# Design review of a nanobody against NifHD

The target is nitrogen fixation protein NifHD from Bacillota, possibly a single domain of it: MIEIKAIIRREKVELVKQKLSEQGFAGLTHWHVMGRGKQKGVVIDGFCYDELPKEMIYIVVHDEDKTAVVTTIINMSKTSPKGKAGDGRIFVNHIDEGYTISTQLL

The starting binder is a nanobody (VHH): QVQLVESGGGLVQAGDSLRLSCAASGRIFIIRAIAWFRQAPGKEREFVAAIYWFDDKTYYADSVRGRFTISKDNAKNTVNLRMNSLKSEDTAIYYCAAIRLGTSSNPEDPSDYNYWGQGTQVTVSS

This is the structural model for those sequences.
């Protein structure tokens, strides 16, 4: 199994989630992060803010589905045909072991 | 829902070449891999070749390696099997099949395939 961590623009999260769900990848977790990229921050009223709000998407998939999921996230997260700075980054790692905490509770 | 339609079967002589096509339609964005299987009379269905939809990795049965080539045409959503140096033992019904994303699967196991075409006959005379 592999884990995929994607840091993307918050406004792209729902599109990414929807497309992954249509492909059969319903299980994911996401949370708010603040990112400092290579770009300079934003200037508001003369103050520079060098971190921007982003969203982390975390998903675990079978190894043979890696390329499908990575490609989907890239295509749904781009803000231009080739992408732009700030569109995000994706990290892929192998997972040795994973356990589901499951109960038959309703 | 994915539909698969084979074409290109026929009668040929040993040593000839033939090209099979599998047209995929419907929800093709859910496909992990497309494969060709074949079934000779009185035999079980056997794996021939597979191609992964998103990264174009290919796999071949040992009996066809070096003679057959599987490829994908993204513009037409078709998977092609070019069969060279055909032998009489290649005579079979050839089936196109697809595995969906998000499942554990063995690309050589026909029981792991979710969608099947109706098949096309290939006959190689000696």
């Amino acid at each position: 199994m592999i884990e995929i961590k994607a840091i993307i623009r918050r406004e792209k999260v729902e599109l990414v989630k929807q497309k992954l769900s249509e492909q059969g990848f319903a299980g994911l977790t996401h949370w708010h992060v603040m990112g400092r990229g290579k770009q300079k921050g934003v200037v508001i009223d003369g103050f520079c803010y060098d971190e921007l709000p982003k969203e982390m998407i975390y998903i675990v998939v079978h190894d043979e589905d890696k390329t499908a999921v990575v490609t989907t996230i890239i295509n749904m997260s781009k803000t231009s045909p080739k992408g732009k700075a700030g569109d995000g980054r994706i990290f892929v790692n192998h997972i040795d072991e994973g356990y589901t905490i499951s109960t038959q509770l309703l | 829902q994915v539909q698969l339609v084979e074409s290109g079967g026929g009668l040929v002589q040993a040593g000839d070449s033939l090209r099979l096509s599998c047209a995929a339609s419907g929800r093709i964005f859910i496909i992990r891999a497309i494969a060709w299987f074949r079934q000779a009379p009185g035999k079980e269905r056997e794996f021939v070749a597979a191609i992964y939809w998103f990264d174009d990795k290919t796999y071949y049965a040992d009996s066809v390696r070096g003679r057959f080539t599987i490829s994908k045409d993204n513009a037409k959503n078709t998977v092609n099997l070019r069969m060279n140096s055909l032998k009489s033992e290649d005579t079979a019904i050839y089936y196109c099949a697809a595995i969906r994303l998000g499942t554990s699967s063995n690309p050589e196991d026909p029981s792991d395939y979710n969608y099947w075409g109706q098949g096309t006959q290939v006959t190689v005379s000696s």

Numbering is sequential along each chain and follows no antibody scheme. The target site comprises helical Lys19, Glu22, Gln23, Glu64, Asp65, Thr67 and Ala68, with loop residues Gly24, Phe25, His62 and Leu106.

In the starting binder's CDR1, Arg27 hydrogen-bonds to the backbone of target Glu22, Phe29 lies against target Glu22 and Gln23, and Arg32 forms salt bridges with target Glu64 and Asp65. CDR2 rests Phe54 and Asp55 on target Thr67, while CDR3 brings Leu101 and Gly102 to the surface around target Asp65. All structures and binding effects here are model predictions, so experiments might show something different.

## G102N

The CDR3 mutation G102N is predicted to boost binding. Binder Gly102 offers only a backbone hydrogen bond to target Asp65. Asparagine keeps that bond, adds another to the backbone of target Gly24, and packs against Gly24 and Phe25. Its amide probably helps by bridging the two segments of the site. This mutant becomes the incumbent, the best design so far.

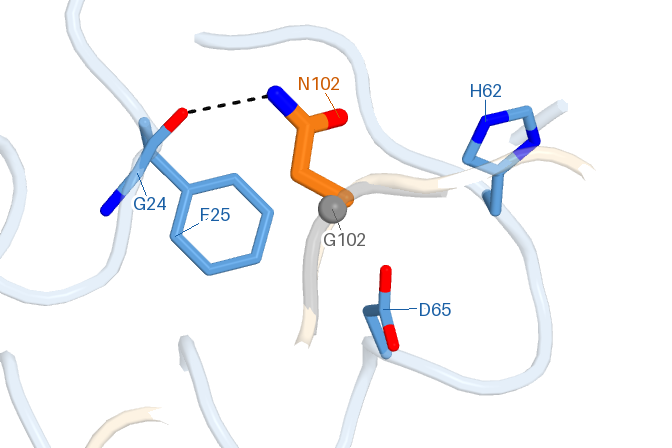
G102N beside target Gly24, Phe25, His62 and Asp65, with the old side chain gray, the new one orange and target residues blue. The close-ups each come from a single predicted structure, whose polar contacts are dashed; only those that persist from model to model count as bonds in the text.

## F29S and S104Y

With F29S and S104Y, the mutant is expected to be a far weaker binder than the incumbent. Binder Ser29 keeps the backbone hydrogen bond to target Gln23 but loses the ring's packing against Glu22 and Gln23. Binder position 104 only grazes target His62 with either side chain. The lost packing is the likelier cause, though the pair does not isolate it. Neither mutation is kept.

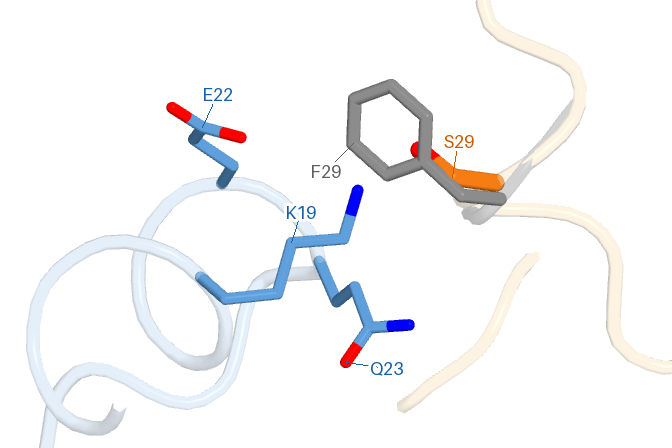
F29S with target Lys19, Glu22 and Gln23.

## T103Y and S104E

Pairing T103Y with S104E in CDR3 is predicted to be deleterious, and the incumbent stays. Binder Thr103 and Ser104 both brush target His62. Glu104 still does, while Tyr103 finds no lasting contact. These marginal contacts explain little, although an added negative charge may be unwelcome near an acidic site.

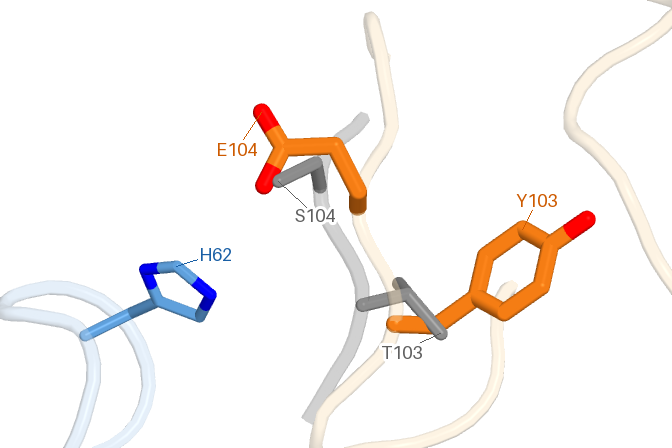
T103Y and S104E near target His62.

## F54Y and S104R

Together, F54Y and S104R are predicted to be beneficial, and both enter the incumbent. In CDR2, Tyr54 preserves the ring's packing against target Thr67 and Ala68 and gains a hydrogen bond to target Gln23. Binder Arg104 hardly reaches target His62, much like the serine before it. The new hydroxyl offers a plausible explanation, but the positive charge could also help.

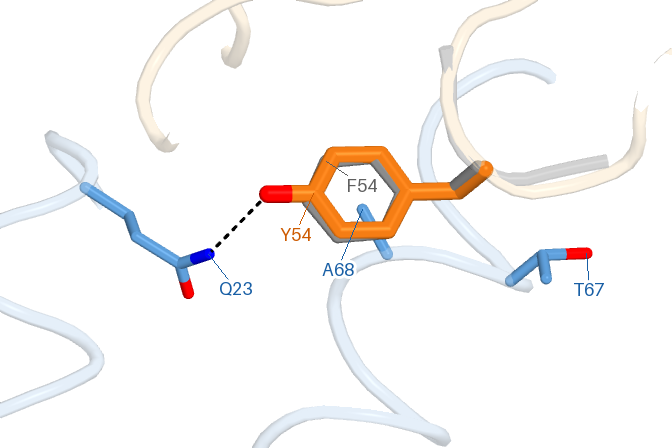
F54Y with target Gln23, Thr67 and Ala68.

## R32K and N102G

Combining R32K with the reversion N102G is predicted to diminish binding. Like arginine, binder Lys32 lies against target Glu64 and forms salt bridges with Glu64 and Asp65. Binder Gly102, however, only skims the site, losing asparagine's hydrogen bonds to target Gly24 and Asp65 and its packing against Phe25.

Elsewhere, binder Tyr54 loses its bond to target Gln23 and meets target Thr71, while binder Phe29 picks up target Lys19. This suggests a shifted pose whose new packing does not repay the lost bonds. The incumbent stands.

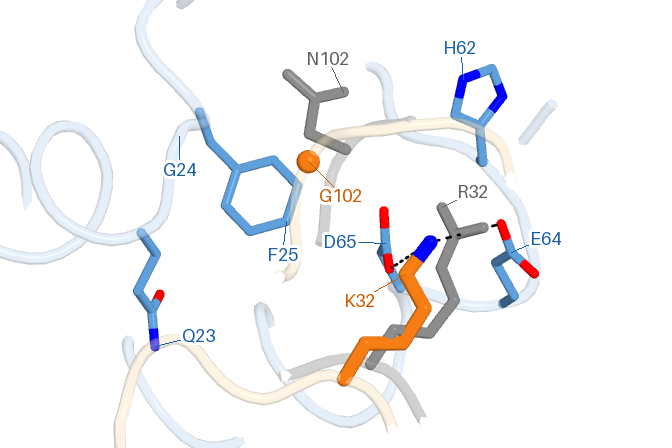
R32K and N102G with target Gln23, Gly24, Phe25, His62, Glu64 and Asp65.

## F29Y and R32F

The CDR1 mutations F29Y and R32F are predicted to be strongly deleterious and are dropped. In the incumbent, Phe29 contacts target Glu22 and Gln23, and Arg32 pairs with target Glu64 and Asp65. The mutant cannot be placed reliably on the target, so its contacts are unknown. Phenylalanine cannot form salt bridges, which makes R32F the natural suspect without clearing F29Y.

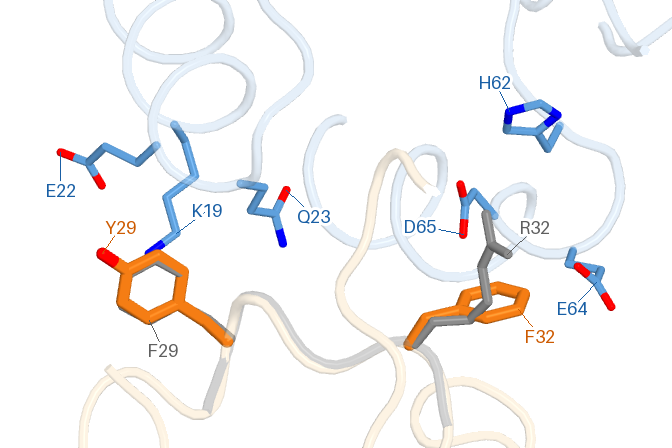
F29Y and R32F laid onto the earlier design's pose, with target Lys19, Glu22, Gln23, His62, Glu64 and Asp65.

## I30F and Y52D

A much weaker binder is expected from I30F with Y52D, so neither is retained. The incumbent's Ile30 lightly touches target Glu22 and Gln23, and its Tyr52 rests against target Glu64. No dependable pose emerges for the mutant. Aspartate beside that glutamate would plausibly be repelled, and the bulkier Phe30 might also disturb CDR1.

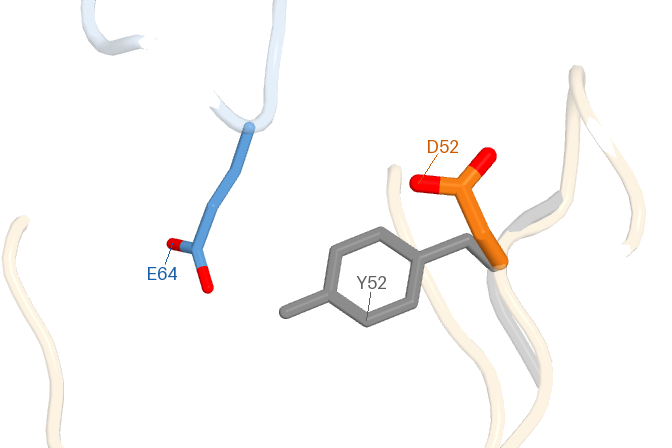
Y52D laid onto the earlier design's pose, beside target Glu64.

## N102G

On its own, N102G is predicted to diminish binding. Binder Gly102 keeps the backbone hydrogen bond to target Asp65 but gives up the bond to Gly24 and the packing against Phe25. This isolates the value of the asparagine side chain, which stays in the incumbent. It also means that R32K need not have caused the earlier paired loss.

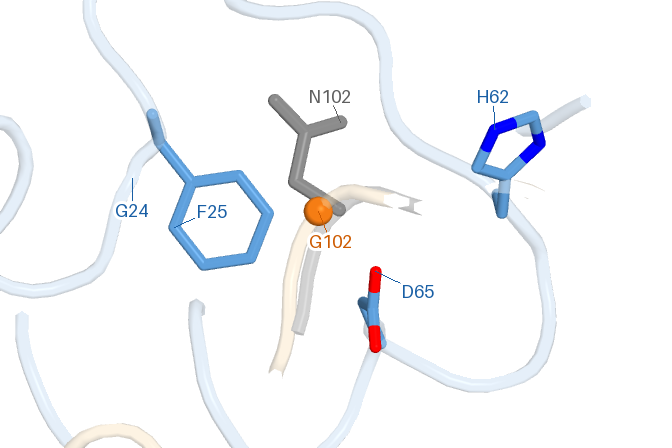
N102G with target Gly24, Phe25, His62 and Asp65.

## Y52R and R100K

The mutant carrying Y52R and R100K is expected to be a stronger binder and becomes the incumbent. In CDR2, Arg52 packs against target Glu64 as tyrosine did, while CDR3 position 100 has no persistent target contact before or after. A positive charge near the glutamate may explain the gain, although no salt bridge appears there and neither mutation is tested alone.

In this incumbent, binder Arg32 still touches target Glu64 but forms a salt bridge only with Asp65, and binder Arg104 hydrogen-bonds to the backbone of target Leu106.

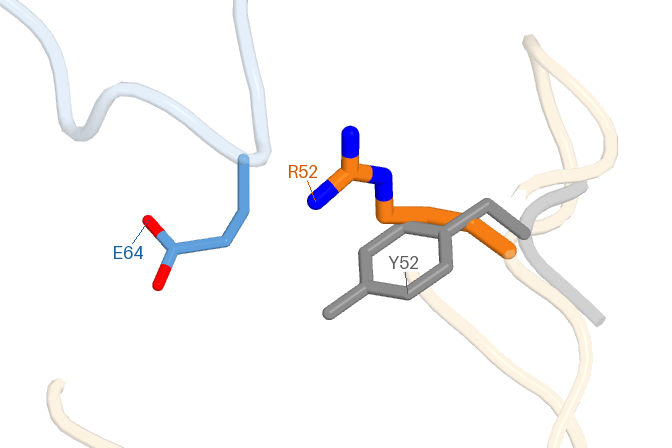
Y52R beside target Glu64.

## D55Y

D55Y in CDR2 is predicted to diminish binding sharply. Binder Asp55 sits against target Thr67, and the tyrosine mutant has no trustworthy pose. The ring may be too large for that space, or aspartate may help shape the loop. Removing a negative charge is evidently no guarantee of improvement at this acidic site, and Asp55 stays.

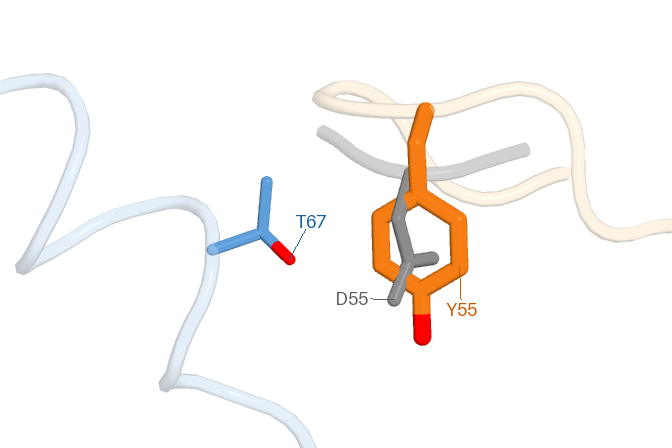
D55Y beside target Thr67.

## R32H and L101D

Introducing R32H and L101D is predicted to be highly deleterious, leaving the incumbent unchanged. Binder Leu101 nestles among target Gln23, Phe25, Asp65 and Ala68, while binder Arg32 pairs with that same aspartate. The mutant's placement is uncertain, but either mutation could hurt. Histidine is shorter than arginine and mostly uncharged, and Asp101 would bring a carboxylate to a partly nonpolar patch that already holds one.

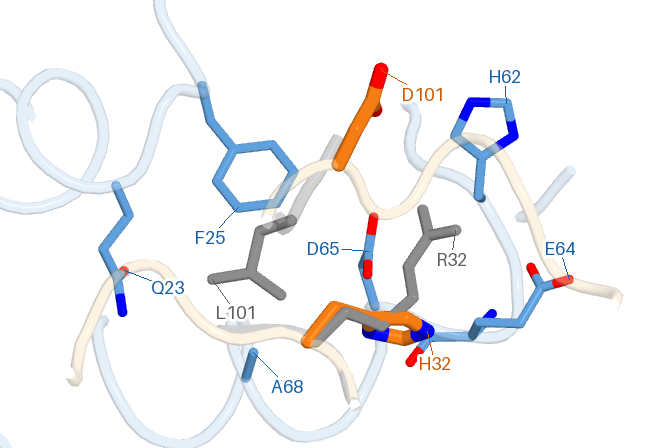
R32H and L101D laid onto the earlier design's pose, with target Gln23, Phe25, His62, Glu64, Asp65 and Ala68.

## N102P and R104F

With N102P and R104F, the nanobody is expected to be a far weaker binder, and both are discarded. The incumbent's Asn102 and Arg104 hydrogen-bond to the target backbone at Gly24 and Leu106, respectively. The mutant lacks a reliable pose, and neither new side chain could supply such a bond. Proline also removes the backbone NH and may distort CDR3 where it meets target Asp65.

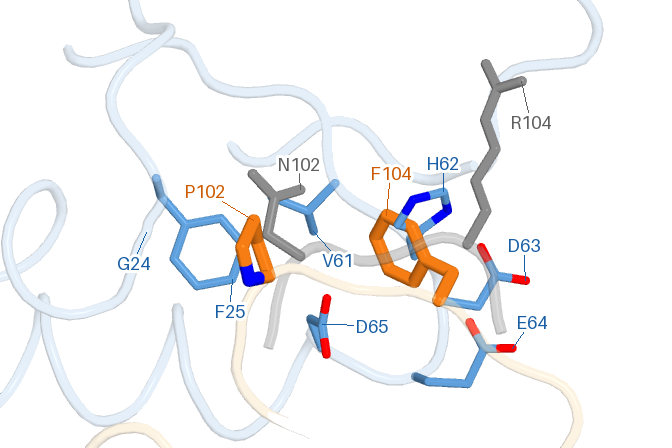
N102P and R104F laid onto the earlier design's pose, with target Gly24, Phe25 and Val61 through Asp65.

## R27N and D55H

R27N plus D55H is predicted to diminish binding greatly. Binder Arg27 reaches the backbone of target Glu22, and binder Asp55 contacts target Thr67, but their replacements cannot be located with confidence. Asparagine may be too short to keep the hydrogen bond, and histidine may share tyrosine's difficulty at position 55. The two effects cannot be separated, and the incumbent holds.

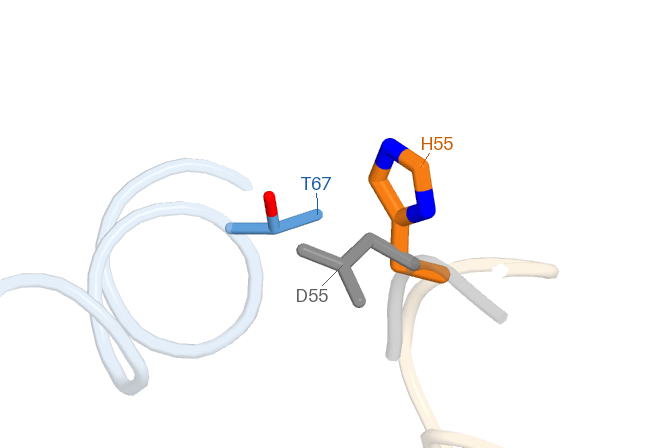
D55H beside target Thr67.

## L101T

The single mutation L101T is predicted to be severely deleterious and is not kept. Binder Leu101 packs against target Gln23, Phe25, Asp65 and Ala68, whereas the threonine mutant settles into no convincing pose. Shorter, more polar and branched near the backbone, threonine probably cannot fill the same space. Here the loss can be assigned to position 101 alone.

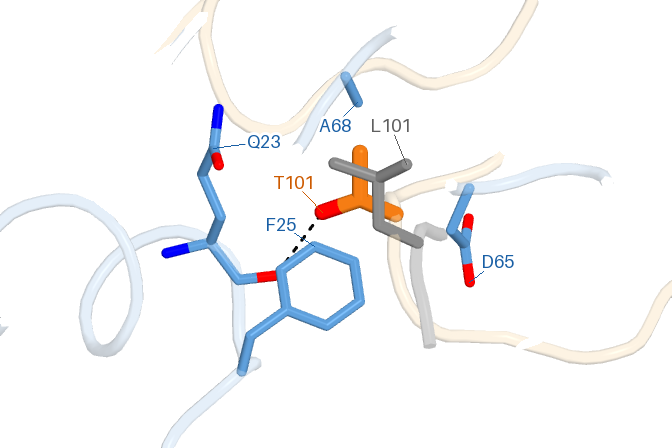
L101T with target Gln23, Phe25, Asp65 and Ala68.

## L101K and N102K

The L101K and N102K mutant is expected to be a much weaker binder, so the incumbent remains. Both original binder residues contact target Phe25 and Asp65, and the lysines' contacts are unresolved. Although lysine complements the site's charge, it probably replaces neither leucine's nonpolar fit nor asparagine's short reach to target Gly24.

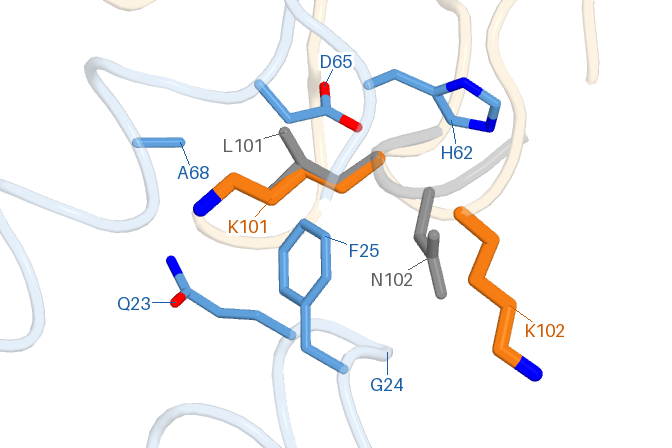
L101K and N102K laid onto the earlier design's pose, with target Gln23, Gly24, Phe25, His62, Asp65 and Ala68.

## Y54F and L101G

Y54F with L101G is predicted to diminish binding steeply, and neither is adopted. Binder position 54 loses the hydroxyl available to bond with target Gln23, and position 101 loses the whole side chain that lay against target Phe25 and Ala68. No credible pose results. Since earlier designs dock with Phe54 and L101T alone is so costly, losing leucine is probably the larger problem.

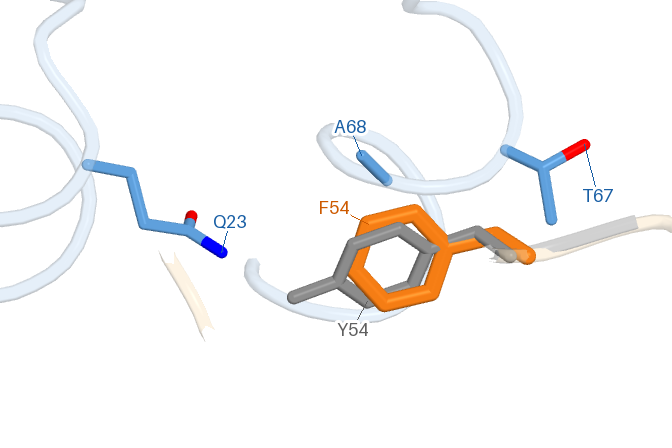
Y54F laid onto the earlier design's pose, with target Gln23, Thr67 and Ala68.

## The final design: Y52R, F54Y, R100K, G102N and S104R

The best design overall carries these five mutations: QVQLVESGGGLVQAGDSLRLSCAASGRIFIIRAIAWFRQAPGKEREFVAAIRWYDDKTYYADSVRGRFTISKDNAKNTVNLRMNSLKSEDTAIYYCAAIKLNTRSNPEDPSDYNYWGQGTQVTVSS

It is expected to be a far stronger binder than the starting nanobody, though its modelled interface is only moderately confident.

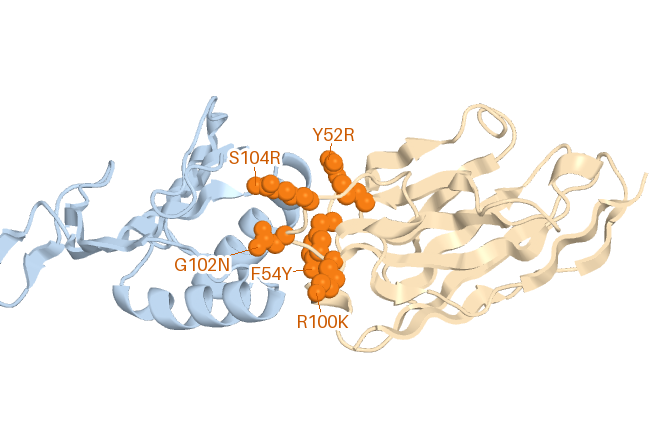
The whole final complex, with the target pale blue, the binder pale orange and side chains that differ from the start as orange spheres.

## What this target wants from a binder

The predictions favor a CDR3 with nonpolar Leu101 against target Gln23, Phe25, Asp65 and Ala68, followed by the compact amide of Asn102 bonding to the backbone of target Gly24. Single mutations support both choices, as well as keeping the small Asp55 of CDR2 against target Thr67.

The other preferences rest on paired mutations and are less certain. The favored binder has aromatic Phe29 against target Glu22, and Tyr54 both packing against target Thr67 and Ala68 and bonding to Gln23. Its basic Arg32 and Arg52 face the acidic patch of target Glu64 and Asp65, while the long side chains of its Arg27 and Arg104 reach the target backbone.

The predictions argue against small, polar or charged replacements for binder Leu101, glycine at 102 and bulky rings at 55. More tentatively, they disfavor proline or lysine at 102, acidic residues at 52 or 104, and loss of the ring at 29 or the charge at 32. Added positive charge appears to suit this target only when the central packing and hydrogen bonds are preserved.